# A nanobody against a bacterial immunity protein 35 domain

The nanobody covered a surface of short helices, loops and a stretch of strand on a bacterial immunity protein 35 domain-containing protein. Aromatic and aliphatic side chains lay there among acidic residues and exposed backbone.

Target sequence: MSKAITLIEAKIKAYAYLKENPVLINRMELIIIDEYTIEFEYGWAFFYQTKKFIETGDIFDAIVVGALIVNKFTGNLFETGTARTAEEYIEEYVEECRSKF

Starting nanobody: QVQLVESGGGLVQAGGSLRLSCAASGIVSDILYTAWYRQDPGKQRALVARILFNGRTKYDDSVKGRFTISRDNAKNTVHLQMNSLKPEDTAVYYCNALKSIGLSEYWGQGTQVTVSS

The predicted pose of the binder on its target:
Amino acid sequence: MSKAITLIEAKIKAYAYLKENPVLINRMELIIIDEYTIEFEYGWAFFYQTKKFIETGDIFDAIVVGALIVNKFTGNLFETGTARTAEEYIEEYVEECRSKF
Amino acid sequence: QVQLVESGGGLVQAGGSLRLSCAASGIVSDILYTAWYRQDPGKQRALVARILFNGRTKYDDSVKGRFTISRDNAKNTVHLQMNSLKPEDTAVYYCNALKSIGLSEYWGQGTQVTVSS
Repeated sequence: MSKAITLIEAKIKAYAYLKENPVLINRMELIIIDEYTIEFEYGWAFFYQTKKFIETGDIFDAIVVGALIVNKFTGNLFETGTARTAEEYIEEYVEECRSKF
Repeated sequence: QVQLVESGGGLVQAGGSLRLSCAASGIVSDILYTAWYRQDPGKQRALVARILFNGRTKYDDSVKGRFTISRDNAKNTVHLQMNSLKPEDTAVYYCNALKSIGLSEYWGQGTQVTVSS
């Protein structure tokens, strides 16, 4: 069984994903909002937004994104959809992690 | 899902004060900001004041110095203190919240503020 990574390591992985994801506009600096990070059994769900929005509060500076889950045991990343709450996505993620065949 | 319930509206004479409250319930994680909007008959809702998750605020120019937005994190409640009220402040005031996921917006039912001359 793999040793779990720390929150610091998970956040580093999350930022690396955000900087290198070709779907996300790399001209836009993205910031993880630490106050909203949700820790759960298999890792963390991170919330992020543009630096511009954090500075202005103007919805037009924001981007439409889901949460970013980092698994503490595998290090794998999963970006959620946007149609449900983060808590619902986390429940689905946990059920999948517990499902074994 | 977030539910927003406004309170504190009513009838007041010009020069008076009112304190609006917006209580948030349900899944209130990841709220990026809470705001107060006003709506005049036949017009679109207009921003009055906004408070971000980090405490930063913004006000419409017409209310600066008279209105103060604040947040009580323990009660998941945002307040709008309305001082030196004028008849032109008469409107329906709506609480609005923006969540991070999907930039989903939530609205309260509105509360009437009426300022008599």

All structures and outcomes were computed, and experiments might show something different. Numbering runs sequentially along each chain and follows no antibody scheme. Residues belong to the binder unless labelled as the target's. Each candidate was made from the incumbent, the best design so far, by mutating its binding loops, CDR1 to CDR3.

## Ile27Thr/Leu98Gly/Gly102Tyr

Ile27 in CDR1 rested on target Thr85. In CDR3, Leu98 lay against target Phe53 and Ile59, and Gly102 shared a backbone hydrogen bond with target Val65. With Ile27Thr/Leu98Gly/Gly102Tyr in place, the binder was predicted to fall far short of the incumbent. No reliable pose emerged, so the cause remained open.

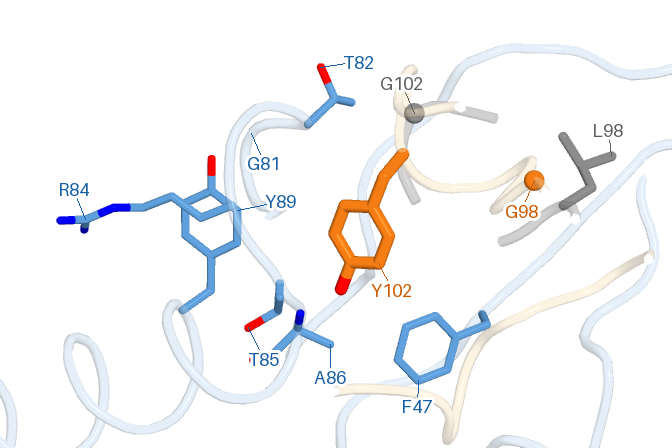
Gly102Tyr and Leu98Gly with target Phe47, Thr82 and Tyr89, showing old side chains in gray, new ones in orange and target residues in blue. Dashes in these pictures mark polar contacts in a single prediction; a bond that most other predictions lack is treated as absent in the text.

## Arg50Ser/Arg56Asp

Both CDR2 arginines donated hydrogen bonds to backbone, Arg50 at target Thr56 and Gly57, and Arg56 at target Ile54 and Glu55. The mutations made the modelled binder less sticky. Ser50 kept no stable contact and Asp56 only grazed target Ile54. Lys58 picked up a bond to target Thr56, but apparently could not replace the two long donors.

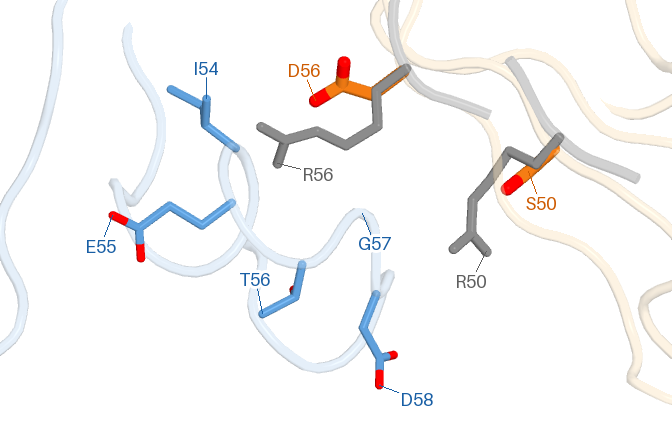
Arg50Ser and Arg56Asp with target Ile54 through Asp58.

## Ser100Ala/Ile101Leu/Gly102Ser

In CDR3, Ser100 touched target Phe47, Ile101 nestled among target Phe47, Gly66, Thr82 and Ala86, and Gly102 bonded to target Val65. With all three mutated, predicted affinity fell. Leu101 reached more residues and took over the backbone bond, while Ser102 made only glancing contact. Losing glycine's flexibility may have shifted the loop unfavorably.

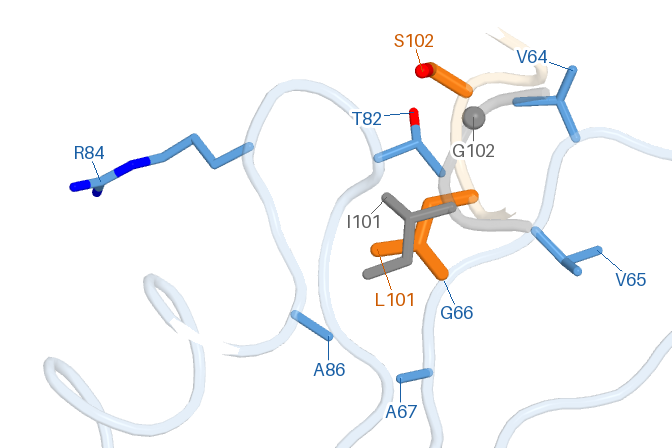
Ile101Leu and Gly102Ser with target Val65, Gly66 and Thr82.

## Ile31Val/Phe53Tyr/Leu98Pro

Ile31's backbone bonded to target Tyr36, binder Phe53 sat against target Ile33, Tyr36 and Ile54, and Leu98 met target Phe53 and Ile59. For this candidate, computed binding was much lower. It had no dependable pose. Proline may have distorted the base of CDR3, though its effect was not isolated.

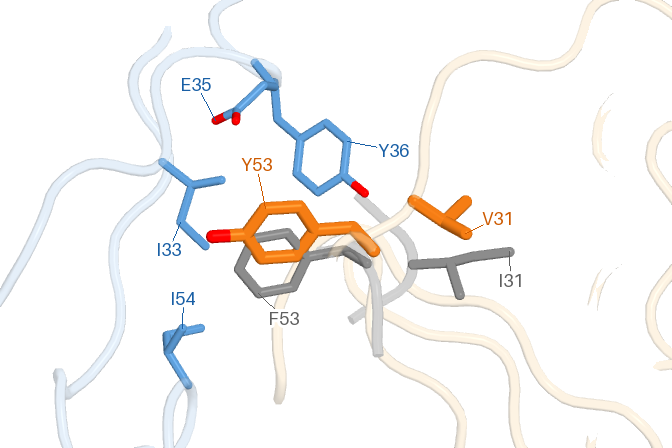
Phe53Tyr and Ile31Val with target Ile33, Tyr36 and Ile54.

## Arg56Gly/Ile101Tyr/Leu103Met

Arg56 held target backbone, Ile101 lay beside target Phe47, and Leu103 covered target Ala62, Ile63 and Val64. Applied to the incumbent, these mutations strongly disfavored predicted binding. The binder could not be placed with confidence, perhaps because tyrosine crowded its site while glycine gave up hydrogen bonds.

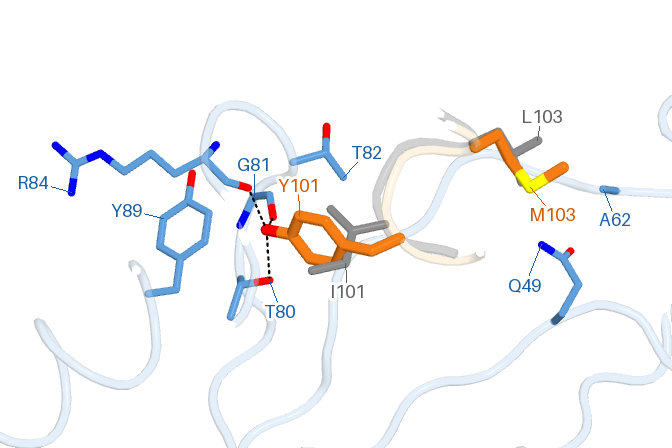
Ile101Tyr and Leu103Met with target Ala62, Thr82 and Tyr89.

## Ile27Leu/Arg50His/Leu52Gly

Ile27 touched target Thr85, while Leu52 and the hydrogen-bonding Arg50 both leaned on target Gly57. Under these mutations, expected affinity moved downward. Leu27 added target Glu87, but His50 scarcely reached target Gly57 and Gly52 lost contact, suggesting a loosened CDR2.

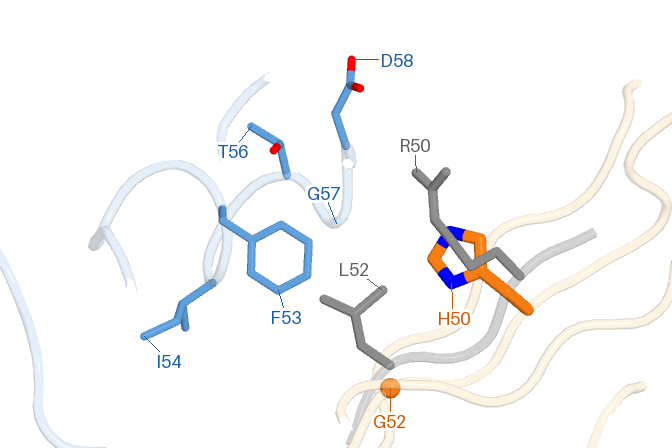
Arg50His and Leu52Gly with target Phe53, Thr56 and Gly57.

## Ser29Phe/Ser100Gly/Gly102Ser

Ser29 in CDR1 hydrogen-bonded to target Glu87, Ser100 met target Phe47, and Gly102 paired with target Val65. With these replaced, the modelled binder greatly underperformed the incumbent. Phe29 found target Ile38, Glu87 and Ile90, and Lys99 gained a salt bridge, but positions 100 and 102 lost their holds. Those losses probably hurt, as may the approach of Asp30 to the like-charged target Glu87.

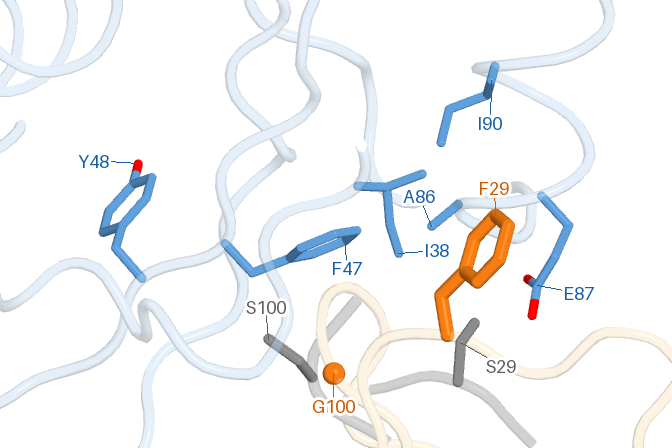
Ser29Phe and Ser100Gly with target Ile38, Phe47 and Glu87.

## Tyr33His/Ile101Phe/Leu103Met

Tyr33 in CDR1 lay on target Phe53, Ile101 on target Phe47, and Leu103 along target Ala62 to Val64. The mutations rendered the binder far less sticky in prediction, with no trustworthy pose. A ring at 101 was again a suspect, but so was Met103, which accompanied it both times.

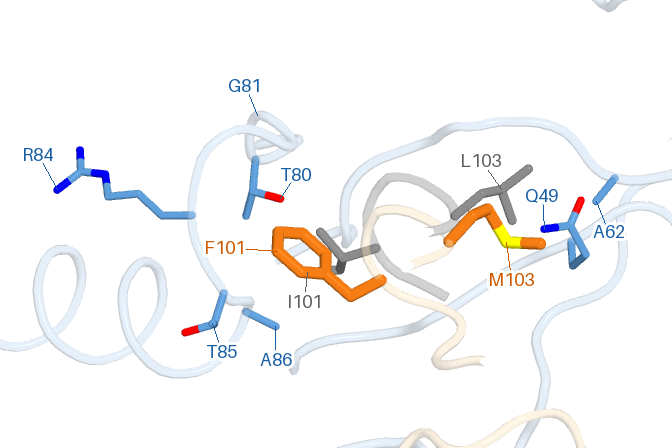
Ile101Phe and Leu103Met with target Gln49, Ala62 and Ala86.

## Ile27Phe/Tyr33His

Ile27 contacted target Thr85, and Tyr33 contacted target Phe53. With both mutations introduced, computed affinity dropped. Phe27 added target Glu87, but His33 left target Phe53 and Arg50 lost its bond to target Thr56. The smaller, more polar histidine probably covered the aromatic patch less well.

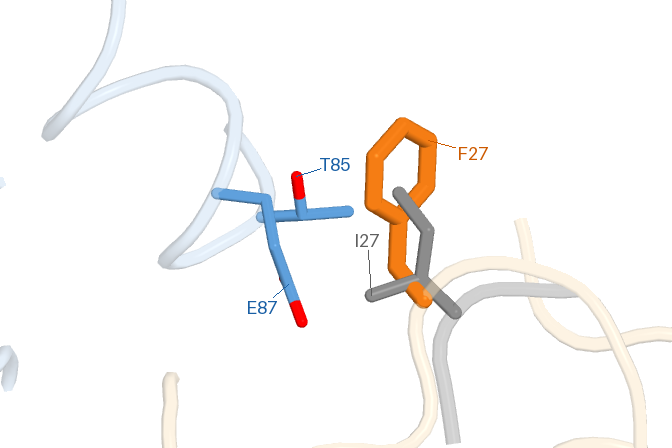
Ile27Phe with target Thr85 and Glu87.

## Ser29Arg/Leu52Met

Ser29 bonded to target Glu87, and Leu52 rested only on target Gly57. For Ser29Arg/Leu52Met, predicted binding was higher, and this candidate became the incumbent. Arg29 formed a salt bridge with target Glu87 and lay across target Ile38 and Phe47. Flexible Met52 extended to target Phe53 and Ile54. Charge pairing, wider hydrophobic contact or both could explain the gain.

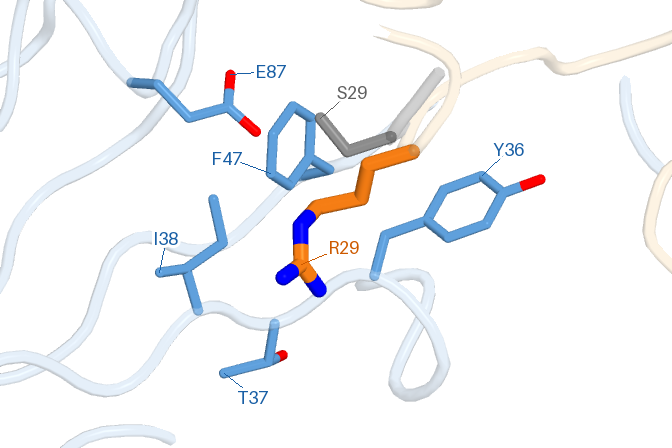
Ser29Arg with target Ile38, Phe47 and Glu87.

## Tyr33Met/Asn54Asp/Ile101Ala

Tyr33 covered target Phe53, Asn54 in CDR2 brushed target Ile54, and Ile101 fitted against target Phe47, Gly66, Ala67 and Thr82. Applied to the new incumbent, the mutations heavily disfavored modelled binding. No convincing pose remained, plausibly because two hydrophobic contacts were weakened at once.

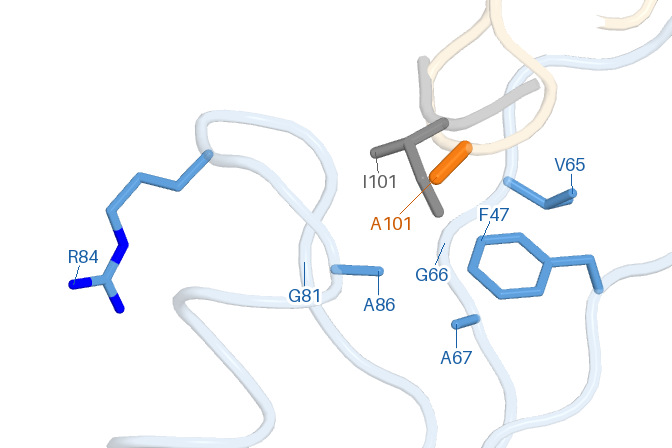
Ile101Ala with target Phe47, Gly66 and Ala67.

## Arg29Trp/Ser100Val/Gly102Tyr

Arg29 paired with target Glu87, Ser100 skimmed target Phe47, Tyr48 and Val65, and Gly102 bonded to target Val65. Under these mutations, predicted affinity moved sharply downward. The pose was uncertain, leaving the lost charge and added CDR3 bulk as possible causes.

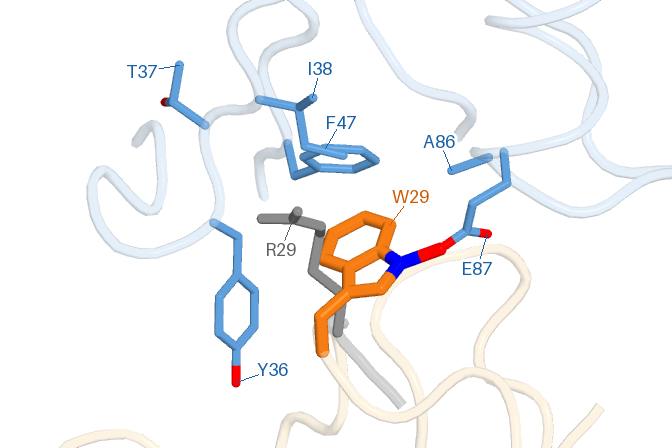
Arg29Trp with target Tyr36, Phe47 and Glu87.

## Ile27Gly/Arg29Lys/Leu103Tyr

Ile27 sat on target Thr85, Arg29 bridged to target Glu87, and Leu103 followed target Ala62 to Val64. With all three changed, the binder was expected to trail the incumbent by a wide margin. It settled into no clear pose. Lysine preserved the positive charge at 29, so that alone seemed insufficient to offset the other changes.

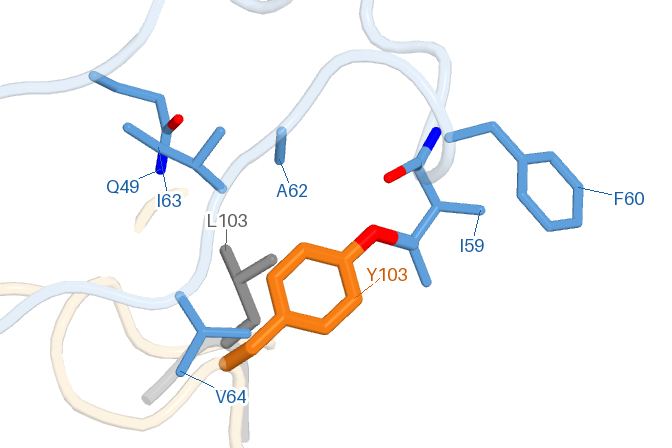
Leu103Tyr with target Ala62, Ile63 and Val64.

## Arg29Trp/Glu105Trp

Arg29 engaged target Ile38, Phe47 and Glu87, while Glu105 in CDR3 touched target Ile59. The two tryptophans made the modelled binder much less sticky. Trp29 met target Ile38, Glu87 and Ile90, Trp105 found no new partner, and Ile27 slid off target Thr85. The added bulk probably failed to repay the contacts it displaced, including the salt bridge.

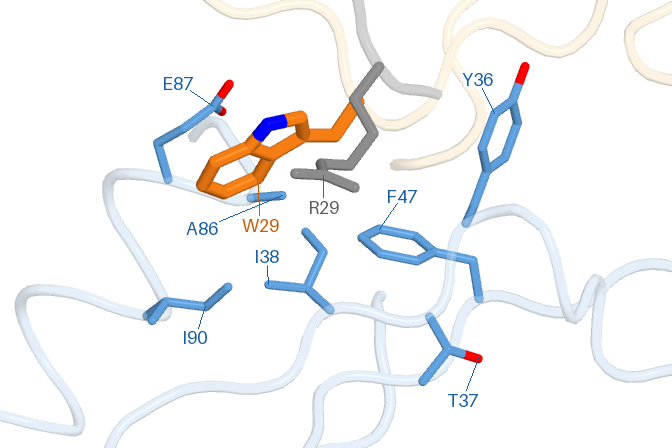
Arg29Trp with target Ile38, Glu87 and Ile90.

## Asp30Phe/Lys99Tyr/Ser100Ala

Asp30 in CDR1 lay against target Phe47, which Ser100 only brushed, and Lys99 in CDR3 hardly reached target Thr85. With these mutations introduced, predicted affinity rose, and all three were carried forward. Phe30 settled among target Tyr36, Ile38, Phe47 and Ala86. Tyr99 rested on target Thr85 and bonded to the backbone of target Ala86, while Ala100 made only light contact. A ring likely suited the hydrophobic patch better than a carboxylate, and the combined gains apparently outweighed the loss of Arg29's salt bridge.

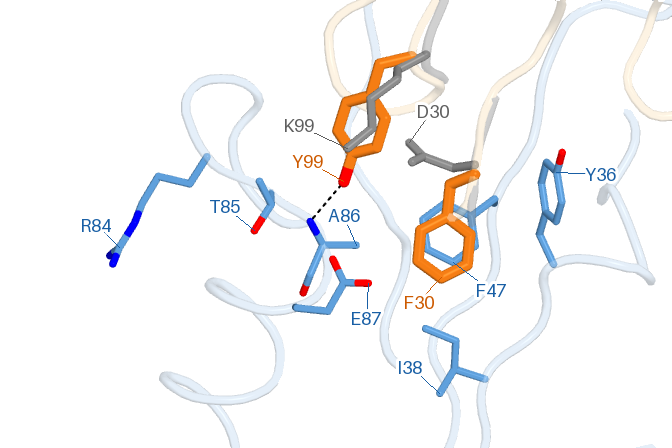
Asp30Phe and Lys99Tyr with target Tyr36, Phe47, Thr85 and Ala86.

## Arg29Tyr/Phe30Pro/Gly102Arg

Arg29 now only grazed target Ile38 and Glu87, Phe30 covered the patch around target Phe47, and Gly102 still bonded to target Val65. For this combination, computed binding was far lower, with no reliable pose. Removing the ring at 30 and the glycine at 102 may have unsettled both loops.

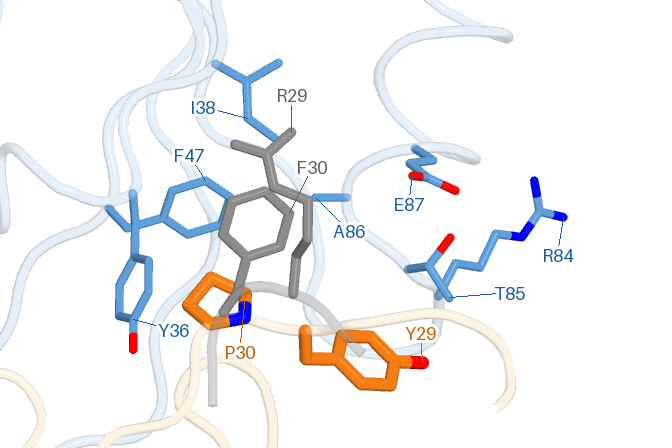
Phe30Pro and Arg29Tyr with target Ile38, Phe47 and Glu87.

## Phe30Lys/Phe53Asp/Glu105Val

Binder Phe30 and Phe53 both pressed on target Tyr36 and nearby isoleucines, and Glu105 touched target Ile59. Applied together, the mutations strongly disfavored predicted binding. No pose was dependable, but placing charges against hydrophobic surface was a likely cost.

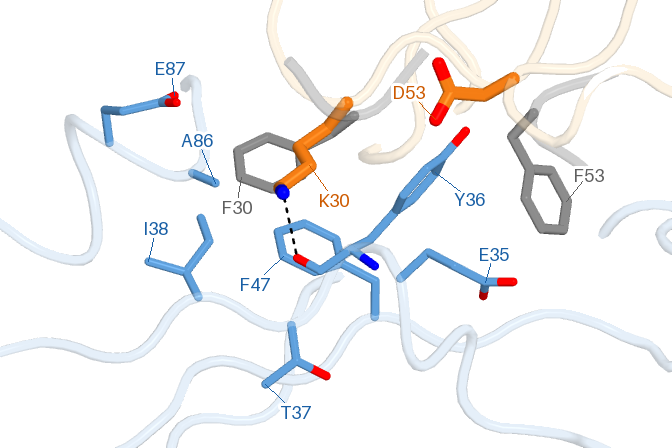
Phe30Lys and Phe53Asp with target Glu35, Tyr36 and Phe47.

## Ile27Leu/Phe30Tyr/Arg50His

Ile27 met target Thr85, Phe30 occupied the patch around target Phe47, and Arg50 bonded to target Thr56 and Gly57. Under these mutations, expected affinity hardly moved, and the incumbent stayed. Tyr30 kept the ring's contacts, Arg29 regained its salt bridge, and Ile101 exchanged target Ala67 for target Tyr89. Leu27 lost contact and His50 lacked arginine's hydrogen bonds, so gains and losses may have cancelled.

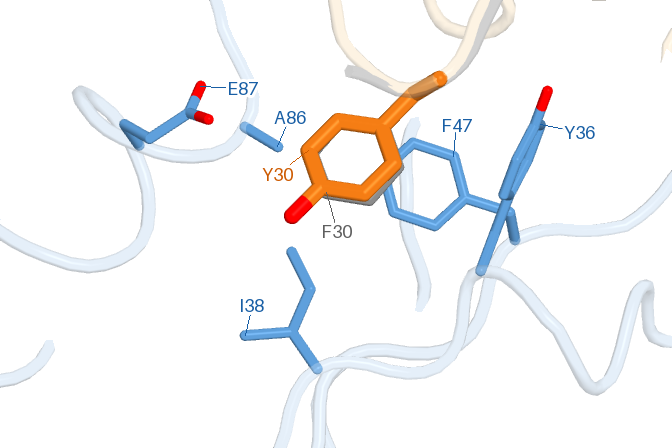
Phe30Tyr with target Tyr36, Ile38 and Phe47.

## Val28Phe/Phe30Tyr/Ser104Lys

Val28 in CDR1 and Ser104 in CDR3 had no lasting target contact, while Phe30 touched target Tyr36, Ile38, Phe47 and Ala86. With these mutations in place, the binder was predicted to outperform the incumbent and replaced it. Tyr30 kept the same partners, Arg29 recovered its salt bridge, Ala100 closed on target Phe47, and Ile101 traded target Ala67 for target Tyr89. Ile27 left target Thr85.

Similar gains had accompanied Tyr30 before, and keeping Arg50 may have let them count. Phe28 and Lys104 stayed off the target, so direct contacts did not explain any contribution from them.

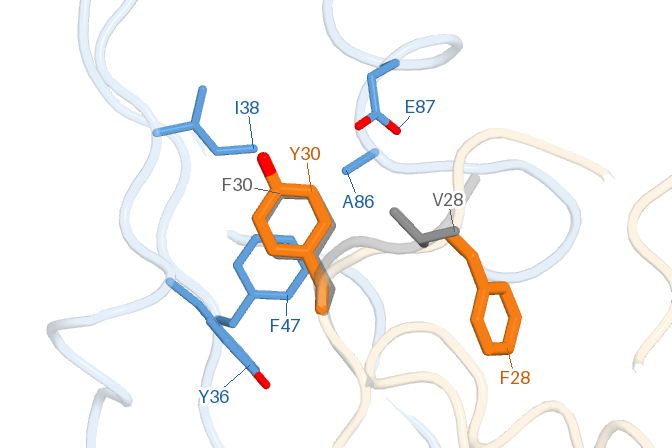
Phe30Tyr and Val28Phe with target Tyr36, Phe47 and Glu87.

## The resulting design

The best design carried Val28Phe/Ser29Arg/Asp30Tyr/Leu52Met/Lys99Tyr/Ser100Ala/Ser104Lys. It was predicted to bind far better than the starting nanobody, through a confidently modelled interface.

Final sequence: QVQLVESGGGLVQAGGSLRLSCAASGIFRYILYTAWYRQDPGKQRALVARIMFNGRTKYDDSVKGRFTISRDNAKNTVHLQMNSLKPEDTAVYYCNALYAIGLKEYWGQGTQVTVSS

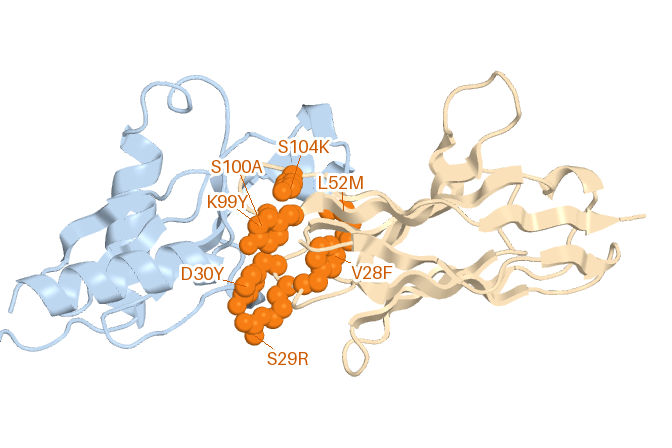
The final complex, with the target in pale blue, the binder in pale orange and side chains that differ from the start as orange spheres.

## What this target wants

The predictions favored hydrophobic cover of two patches. Around target Tyr36 and Phe47, that meant an aromatic ring at binder position 30, phenylalanine at 53 and isoleucine at 101, beside a small residue at 100. Around target Phe53, it meant binder Leu32, Tyr33, Met52 and Leu98, with Leu103 on the nearby target loop.

The favored polar contacts ran mostly to target backbone, from Arg50, Arg56, Tyr99 and Gly102. Ile31's backbone also bonded to target Tyr36, and Arg29 paired with target Glu87.

Because mutations always came in groups, the warnings for single positions remain inferences. The predictions disfavored candidates that replaced Gly102, Ile101, Leu98, Leu103 or Tyr33, swapped the rings at 30 and 53 for charges, put an aromatic residue at 29, or introduced proline at 30 or 98.